Editing an antibody Fv against a bacterial KaiB domain-containing protein

A glutamate on a strand of this bacterial KaiB domain-containing protein places a negative charge between a leucine and a valine. The binder, an antibody Fv, covers that strand and nearby helices and loops. All structures and binding outcomes here are computed, not measured.

Target sequence: MSKKPRDKTATYDRALAKADAQVYVLRLCISGMTPRSRAALVNLKKICETYLKGQYQLEVIDLYQQPGLAAKHQILATPTLLKTVPPPLRRLIGDLSDTTGSLRRLGVSVETKAT

Starting design: VH: EVQLVQSGPELKKPGASVKVSCKASGYPIGFTAINWVRQAPGQGLEWMGWIFKLMDETTYADDFKGRFVFSLDTSVSTAYLQISSLKAEDTAVYYCERHINWDNWGQGTLVTVSS VL: DIQVTQSPSSLSASVGDRVTITCITSTDVGTALNWYQQKPGKVPKLLISGASTLQPGVPSRFSGSGSGTDFTLTISSLQPEDVATYYCLQNTNRLLTFGQGTKVEIK

The predicted pose of the binder on its target:
């Protein structure tokens, strides 16, 4: 019969607390509000409010209105979700319709948020 | 070039209402959060909350739930702070500020509440 | 809510002095802490983002350090134009908190 070690529990709880404190810096780059970009935004809202509530900073960049930002952020297609924090940098191209895949690529732990 | 230009100073009596405007240029105003920050005379900066129109999110800091209402009209690229039932302690400069970078502040709007 | 305690509330120093301002957060915020300068009658100006990243156009005598809960803004050699109130801001969650401010004056 195994005893629950205090040190292991405290280490696990600190890891969960750090995950809950992690802030994500996200930029959704679009070229006008096309149907695919609108779908990406809808899916991004769902991800942020379901899995990252209180843990994100977000802006949407319309490359038609701020065209220099395409080169600055190395955006080759739209819509593209750019995550700069936490490292590493990730670019998720497309409409983010695969929620589980998107969370995995963003490095978001599903077990602590969604169960 | 992103700019936030606020409405001019207001002199009000207790019990009145005021609406401060914050007009954005250089980006689509609803595509980032707009923060509101208060500074009473001789006092420090207080975060009041934010509005993020595209995400349909409005958050108020605890001390600002009730009489303070944020709104945003994309057709005129303007965010608004409305304060109802004005009190003498509402006398302050009110700033709008563009999230995510925290490097674009409006010039501030002085609201003076005096009988 | 994350509390931010800034110290000292005010200080007076001579030109050329090293000045240190401290912010302590009630919880671990990683490096999600900014520093601002506000001169009398002016809007706040961002000096340091992400605890240590100096903003363009900010003199190199300003530096930021720290992570977790303990953060420091340093002015290596105080200049007359540095008379201002300095604020830290934690920006780790949707609910943000300014420090109380540190008023810096020249003797």
């Amino acid at each position: 019969m195994s005893k629950k070690p205090r040190d292991k529990t405290a280490t696990y709880d600190r890891a969960l607390a750090k995950a809950d404190a992690q802030v994500y810096v996200l930029r959704l780059c679009i070229s006008g509000m096309t149907p695919r970009s609108r779908a990406a935004l809808v899916n991004l809202k769902k991800i942020c409010e379901t899995y990252l509530k209180g843990q994100y900073q977000l802006e949407v960049i319309d490359l038609y209105q701020q065209p220099g930002l395409a080169a600055k952020h190395q955006i080759l297609a739209t819509p593209t979700l750019l995550k700069t924090v936490p490292p590493p940098l990730r670019r998720l191209i497309g409409d983010l319709s695969d929620t589980t895949g998107s969370l995995r690529r963003l490095g978001v732990s599903v077990e602590t948020k969604a169960t | 070039e992103v700019q936030l230009v606020q409405s001019g100073p207001e002199l009000k009596k207790p019990g009145a209402s005021v609406k401060v405007s914050c007009k954005a240029s250089g980006y689509p105003i609803g595509f980032t959060a707009i923060n509101w920050v208060r500074q009473a005379p001789g006092q420090g900066l207080e975060w009041m909350g934010w509005i993020f129109k595209l995400m349909d999110e409005t958050t108020y800091a605890d001390d600002f739930k009730g009489r303070f209402v944020f709104s945003l009209d994309t057709s005129v690229s303007t965010a608004y702070l409305q304060i109802s039932s004005l009190k003498a302690e509402d006398t302050a400069v009110y700033y709008c500020e563009r999230h995510i970078n925290w490097d674009n502040w409006g010039q501030g709007t002085l609201v003076t509440v005096s009988s | 809510d994350i509390q931010v305690t800034q110290s000292p509330s005010s200080l007076s120093a001579s030109v050329g002095d090293r000045v240190t301002i401290t912010c302590i957060t009630s919880t671990d915020v990683g490096t999600a802490l900014n520093w601002y300068q506000q001169k009398p009658g002016k809007v706040p100006k961002l000096l340091i983002s992400g605890a240590s990243t100096l903003q363009p156009g900010v003199p190199s005598r300003f530096s930021g350090s720290g992570s977790g809960t303990d953060f420091t803004l340093t002015i290596s050699s105080l200049q007359p134009e540095d008379v201002a109130t300095y604020y830290c801001l934690q920006n780790t969650n949707r609910l943000l908190t300014f420090g109380q401010g540190t008023k810096v004056e020249i003797k």

Numbering runs sequentially along each chain, not by an antibody scheme. Each variant is made from and compared with the parent, the best design so far.

1. Does heavy-chain T32H improve, impair or maintain binding? It likely impairs it severely. In CDR-H1, threonine rests against target E59. Histidine may be too bulky there, but the variant has no reliable pose to confirm that.

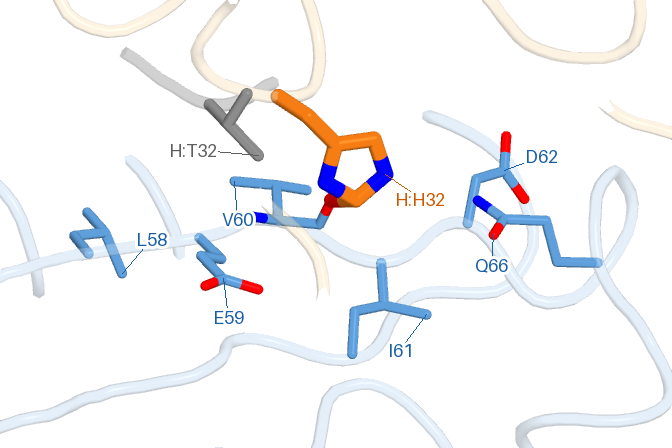
Heavy-chain T32H near target L58, E59 and V60, with the old side chain gray, the new one orange and target residues blue. These views use one predicted model apiece and draw its polar contacts as dashes; some don't hold up in repeat predictions, and the text doesn't count them.

2. With light-chain R94Y, is binding tightened or loosened? Loosened, the prediction suggests. Both side chains at this CDR-L3 position lie against target G54, so the contacts leave the decline unexplained.

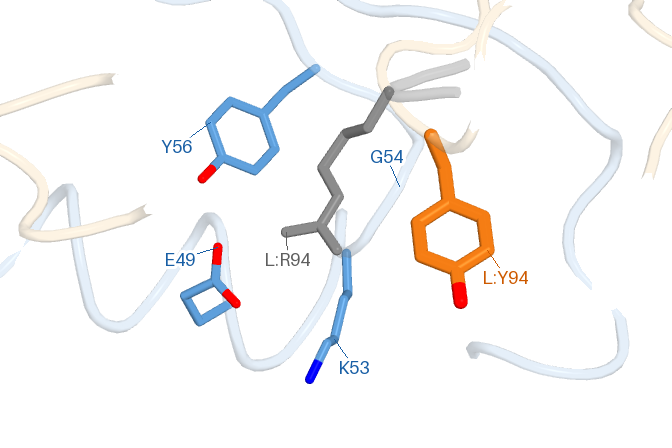
Light-chain R94Y near target E49, K53 and G54.

3. If you tried heavy-chain H99Y, what would you anticipate? A decline in predicted binding. Either ring meets target Q57, but with tyrosine the CDR-H3 neighbor, heavy-chain I100, loses its own contact with that glutamine. The larger ring may displace it.

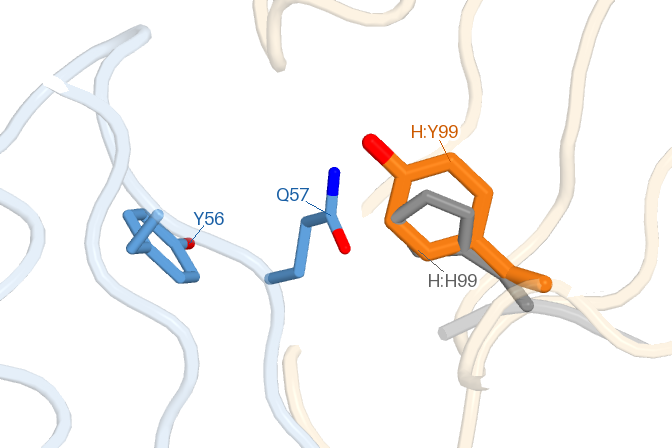
Heavy-chain H99Y near target Y56 and Q57, with the old binder laid onto the new pose.

4. Would light-chain G30N compromise the binder's hold? Unlikely; the hold is predicted to tighten. The CDR-L1 glycine has no consistent partner, whereas asparagine reaches target A21 on a helix, probably extending the interface. This variant becomes the parent.

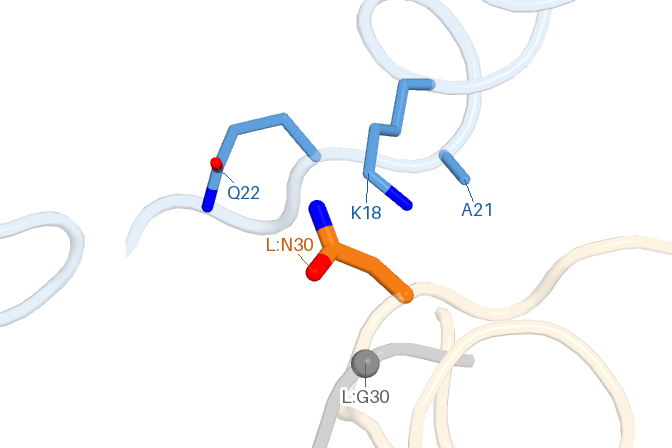
Light-chain G30N near target K18, A21 and Q22.

5. Would you estimate that heavy-chain F31P improves, impairs or maintains binding? It likely impairs it greatly. The CDR-H1 phenylalanine touches target M33 and V60 and forms a backbone-to-backbone hydrogen bond with V60. Proline yields no dependable pose, perhaps because its constrained backbone, lacking an amide hydrogen, cannot pair with the strand.

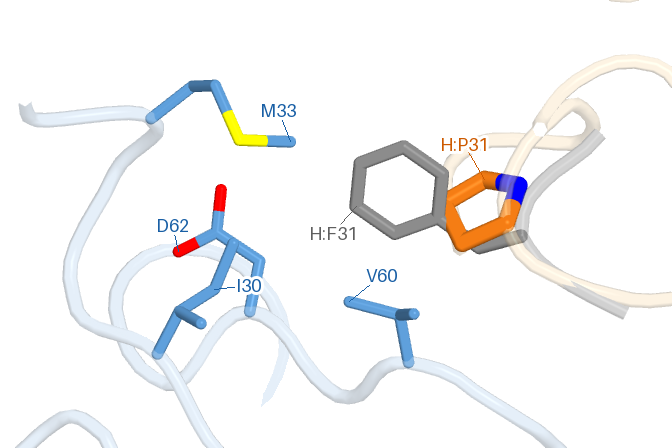
Heavy-chain F31P near target M33 and V60, with the variant laid onto the earlier design's pose.

6. Does heavy-chain W102R tighten or loosen binding? It loosens predicted binding sharply. The CDR-H3 tryptophan leans on target Q57. Arginine instead forms a salt bridge with target E59 but approaches the positive target R27. Repulsion and lost aromatic bulk may outweigh the bridge.

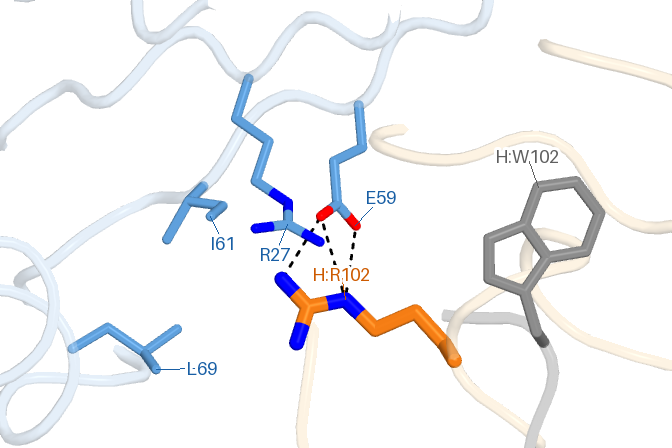
Heavy-chain W102R near target R27 and E59, with the old binder laid onto the new pose.

7. What would you expect from heavy-chain E57D? An improvement in computed binding. The CDR-H2 glutamate sits near target E49, and the shorter aspartate makes no lasting contact, plausibly easing repulsion. Hydrogen bonds also appear from heavy-chain T32 to the target L58 backbone and from heavy-chain N101 to target R27. The edit is kept.

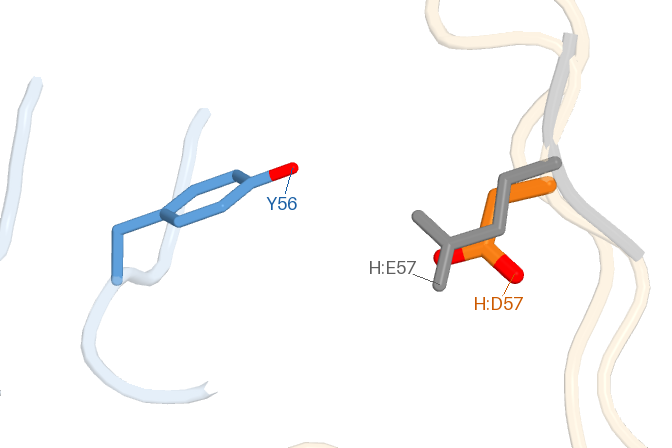
Heavy-chain E57D near target Y56.

8. Would heavy-chain M55W/I100L compromise the hold? Yes, badly, according to the prediction. In CDR-H2, tryptophan keeps methionine's contacts with target K45, Y56 and L58 and adds L44 and C48. In CDR-H3, leucine loses isoleucine's contact with target R27. Both hydrogen bonds gained in variant 7 vanish, and neither edit can be blamed alone.

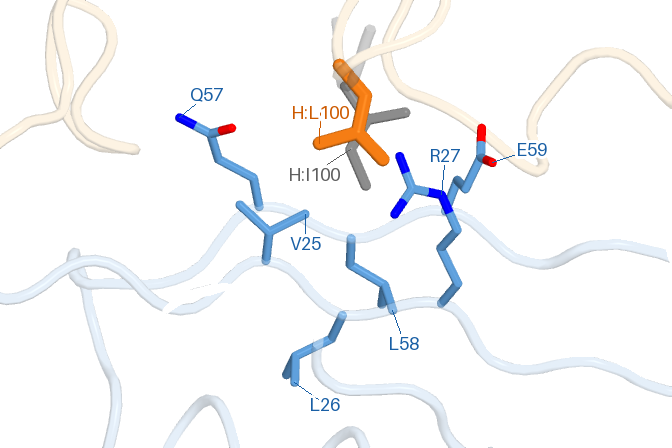
Heavy-chain I100L near target V25, R27 and E59.

9. Is binding improved, impaired or maintained by heavy-chain F31W? Likely maintained. Tryptophan preserves the backbone bond to target V60 and also reaches target I30 and D62, while heavy-chain L54 loses contact with V60. These changes may cancel out, and the parent stays.

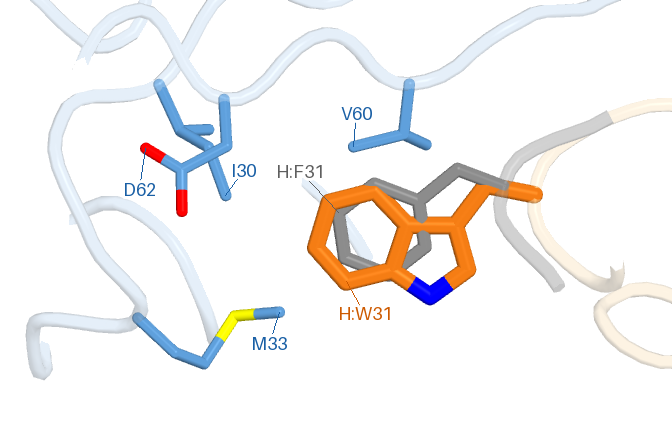
Heavy-chain F31W near target I30, M33, V60 and D62.

10. With light-chain N91K/N93L, is binding tighter or looser? Looser, as modelled. In CDR-L3, N91 hydrogen-bonds through its backbone to target Q57, whereas lysine only grazes target V23 and Q57. Leucine turns a faint contact with target G54 into a backbone hydrogen bond. The lost bond may matter more, though the edits are not separated.

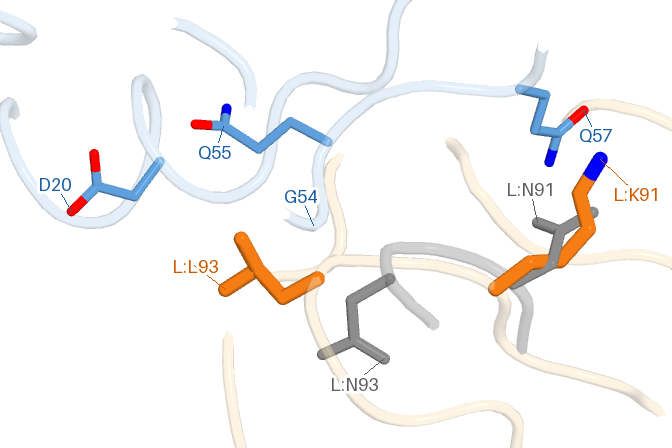
Light-chain N91K/N93L near target G54, Q55 and Q57.

11. If you tried heavy-chain I100F, what would follow? A predicted decline in binding. The ring adds target L26 to isoleucine's contacts, and heavy-chain D56 gains a salt bridge with target K45. However, heavy-chain G26 and N101 lose their hydrogen bonds to target Q66 and R27, respectively, suggesting that the new shape shifts the fit.

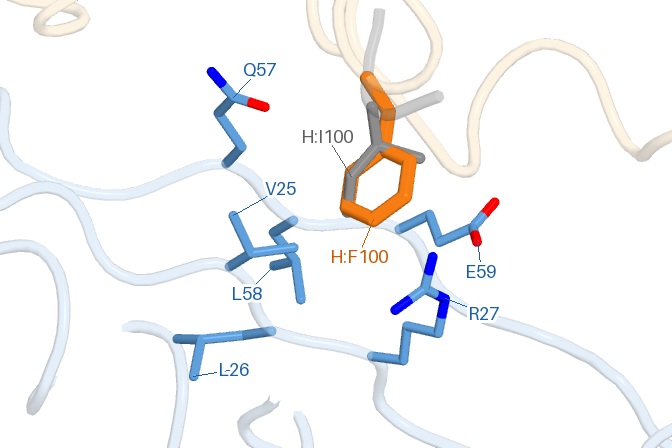
Heavy-chain I100F near target V25, L26 and R27.

12. Is heavy-chain G26L likely to compromise the hold? No; the computed hold stays about the same. The CDR-H1 glycine's backbone bond to target Q66 gives way to glancing contacts with target Q65 and Q66. Heavy-chain L54 and light-chain R94 lose contact with target V60 and G54, respectively, but a new hydrogen bond from heavy-chain Y27 to target E59 may compensate. The edit is not kept.

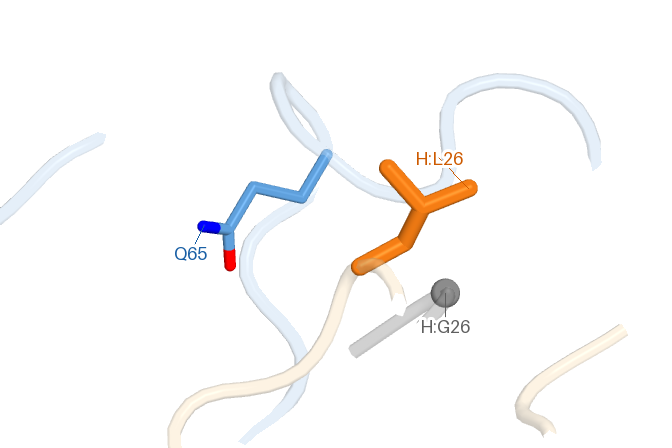
Heavy-chain G26L near target Q65.

13. Does heavy-chain F31W/W102R improve, impair or maintain binding? It likely impairs it severely. The new tryptophan again adds target I30 and D62. Arginine replaces a now marginal contact with target Q57, pairing with target E59 close to R27. Since F31W alone is about neutral, W102R is the probable cause.

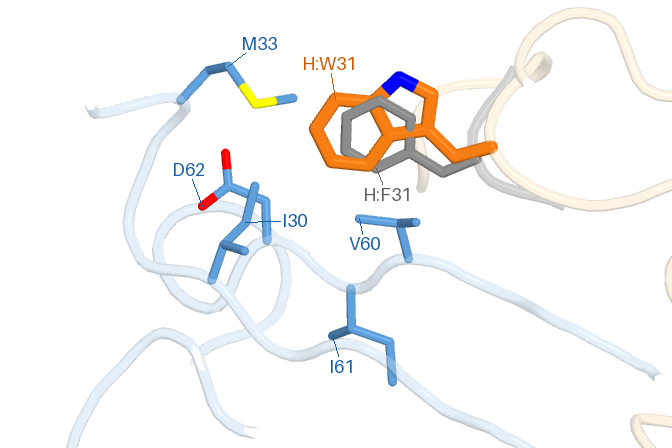
Heavy-chain F31W near target I30, V60 and D62.

14. With heavy-chain I100T/light-chain N30R, is binding tightened or loosened? Loosened, by the look of the prediction. Isoleucine spans target V25, R27, Q57, L58 and E59, while threonine retains only E59. Arginine trades target A21 for Q22. The hydrogen bonds from variant 7 disappear and heavy-chain H99 leaves target Q57, although heavy-chain F31 gains target I30. Reduced packing is a plausible cause, but neither edit is isolated.

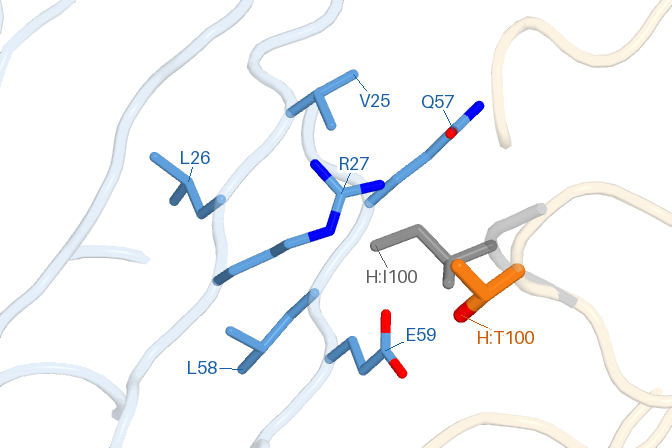
Heavy-chain I100T near target V25, Q57 and E59.

15. What outcome would you anticipate for heavy-chain F31Y? Essentially no change in predicted binding. Tyrosine loses target M33, and heavy-chain D57 approaches the like-charged target E49. The packing and backbone bond at target V60 survive, which may be enough. The parent stays.

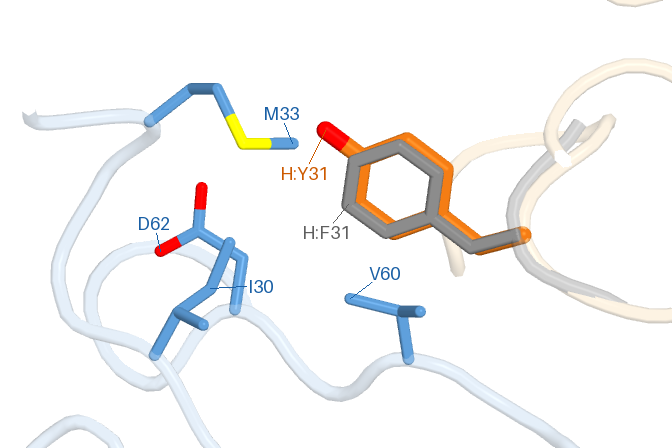
Heavy-chain F31Y near target M33 and V60.

16. Would heavy-chain R98Q compromise the hold? Yes, a large loss is predicted. This CDR-H3 arginine forms a salt bridge with target E59, which neutral glutamine cannot reproduce. No trustworthy pose emerges, suggesting that the charge pair anchors the binder.

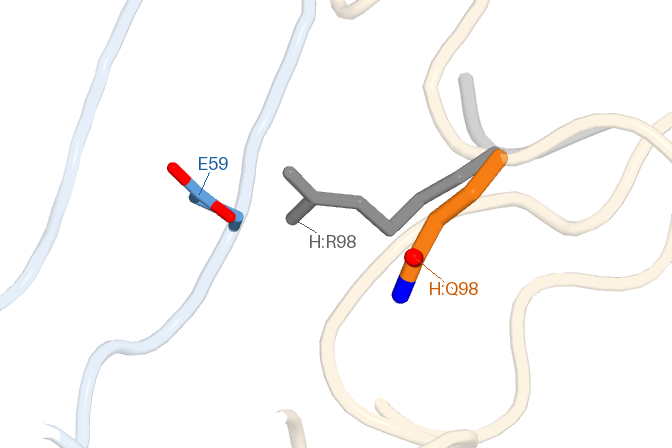
Heavy-chain R98Q near target E59, with the variant laid onto the earlier design's pose.

17. Would you estimate that heavy-chain G26N improves, impairs or maintains binding? It likely maintains it. Asparagine loses the backbone bond to target Q66 and merely brushes target Q65. As with leucine, heavy-chain Y27 gains a possibly offsetting hydrogen bond to target E59. Glycine is retained.

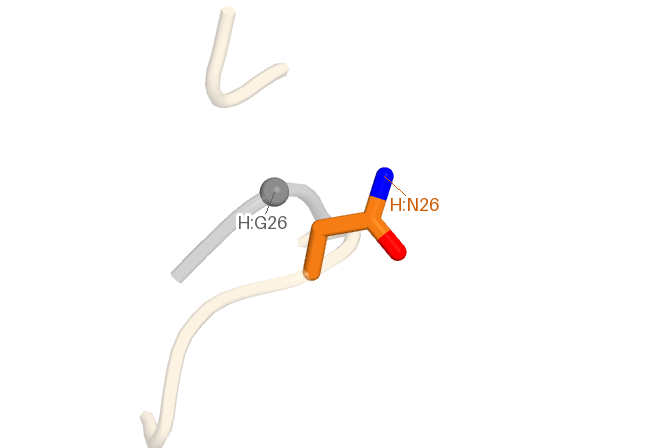
Heavy-chain G26N, with no target residue close enough to be drawn.

18. With heavy-chain P28T/light-chain N93P, is binding tightened or loosened? Tightened, as modelled. Where the CDR-H1 proline simply rests on target Q65, threonine hydrogen-bonds to it through both backbone and side chain. The new CDR-L3 proline expands a faint touch on target G54 into packing across V23, G54, Q55 and Y56. Heavy-chain F31 gains target I30, while heavy-chain G26 and T32 lose their hydrogen bonds and heavy-chain L54 leaves target V60. Both edits are kept, their separate contributions unknown.

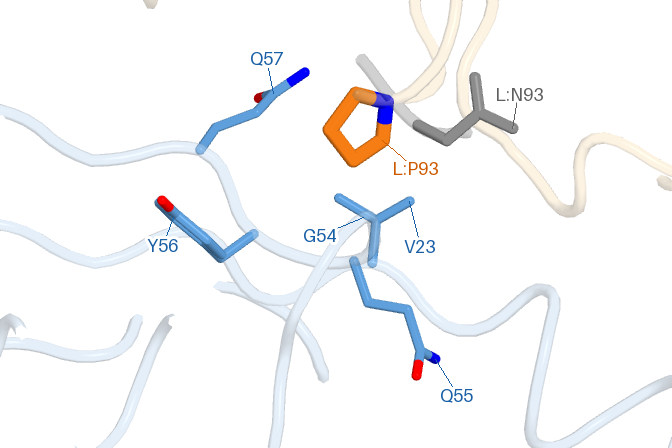
Light-chain N93P near target V23, G54, Q55 and Y56.

The best design combines heavy-chain P28T/E57D with light-chain G30N/N93P. Its interface is confidently modelled, and its predicted binding is far better than the starting design's.

Final design: VH: EVQLVQSGPELKKPGASVKVSCKASGYTIGFTAINWVRQAPGQGLEWMGWIFKLMDDTTYADDFKGRFVFSLDTSVSTAYLQISSLKAEDTAVYYCERHINWDNWGQGTLVTVSS VL: DIQVTQSPSSLSASVGDRVTITCITSTDVNTALNWYQQKPGKVPKLLISGASTLQPGVPSRFSGSGSGTDFTLTISSLQPEDVATYYCLQNTPRLLTFGQGTKVEIK

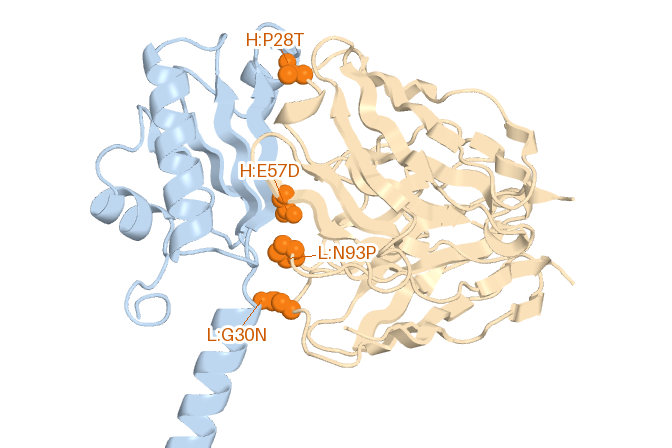
The whole final complex, with the target pale blue, the binder pale orange and side chains that differ from the start as orange spheres.

The predictions favor a binder built around the target strand from Q57 to V60. On the heavy chain, that means positive R98 opposite target E59, small T32, branched hydrophobic I100, and an aromatic residue at position 31 whose backbone pairs with target V60. They also favor retaining heavy-chain H99 and W102, light-chain R94, and the hydrogen bonds of heavy-chain N101 and light-chain N91.

Around that core, they favor light-chain N30 against target A21, the shorter acid at heavy-chain position 57 and, as a pair, polar heavy-chain T28 and compact light-chain P93. They disfavor proline at heavy-chain position 31, larger rings at heavy-chain positions 32, 99 and 100, and arginine beside target R27. Extra contacts alone do not ensure better predicted binding, particularly when existing hydrogen bonds are lost in exchange.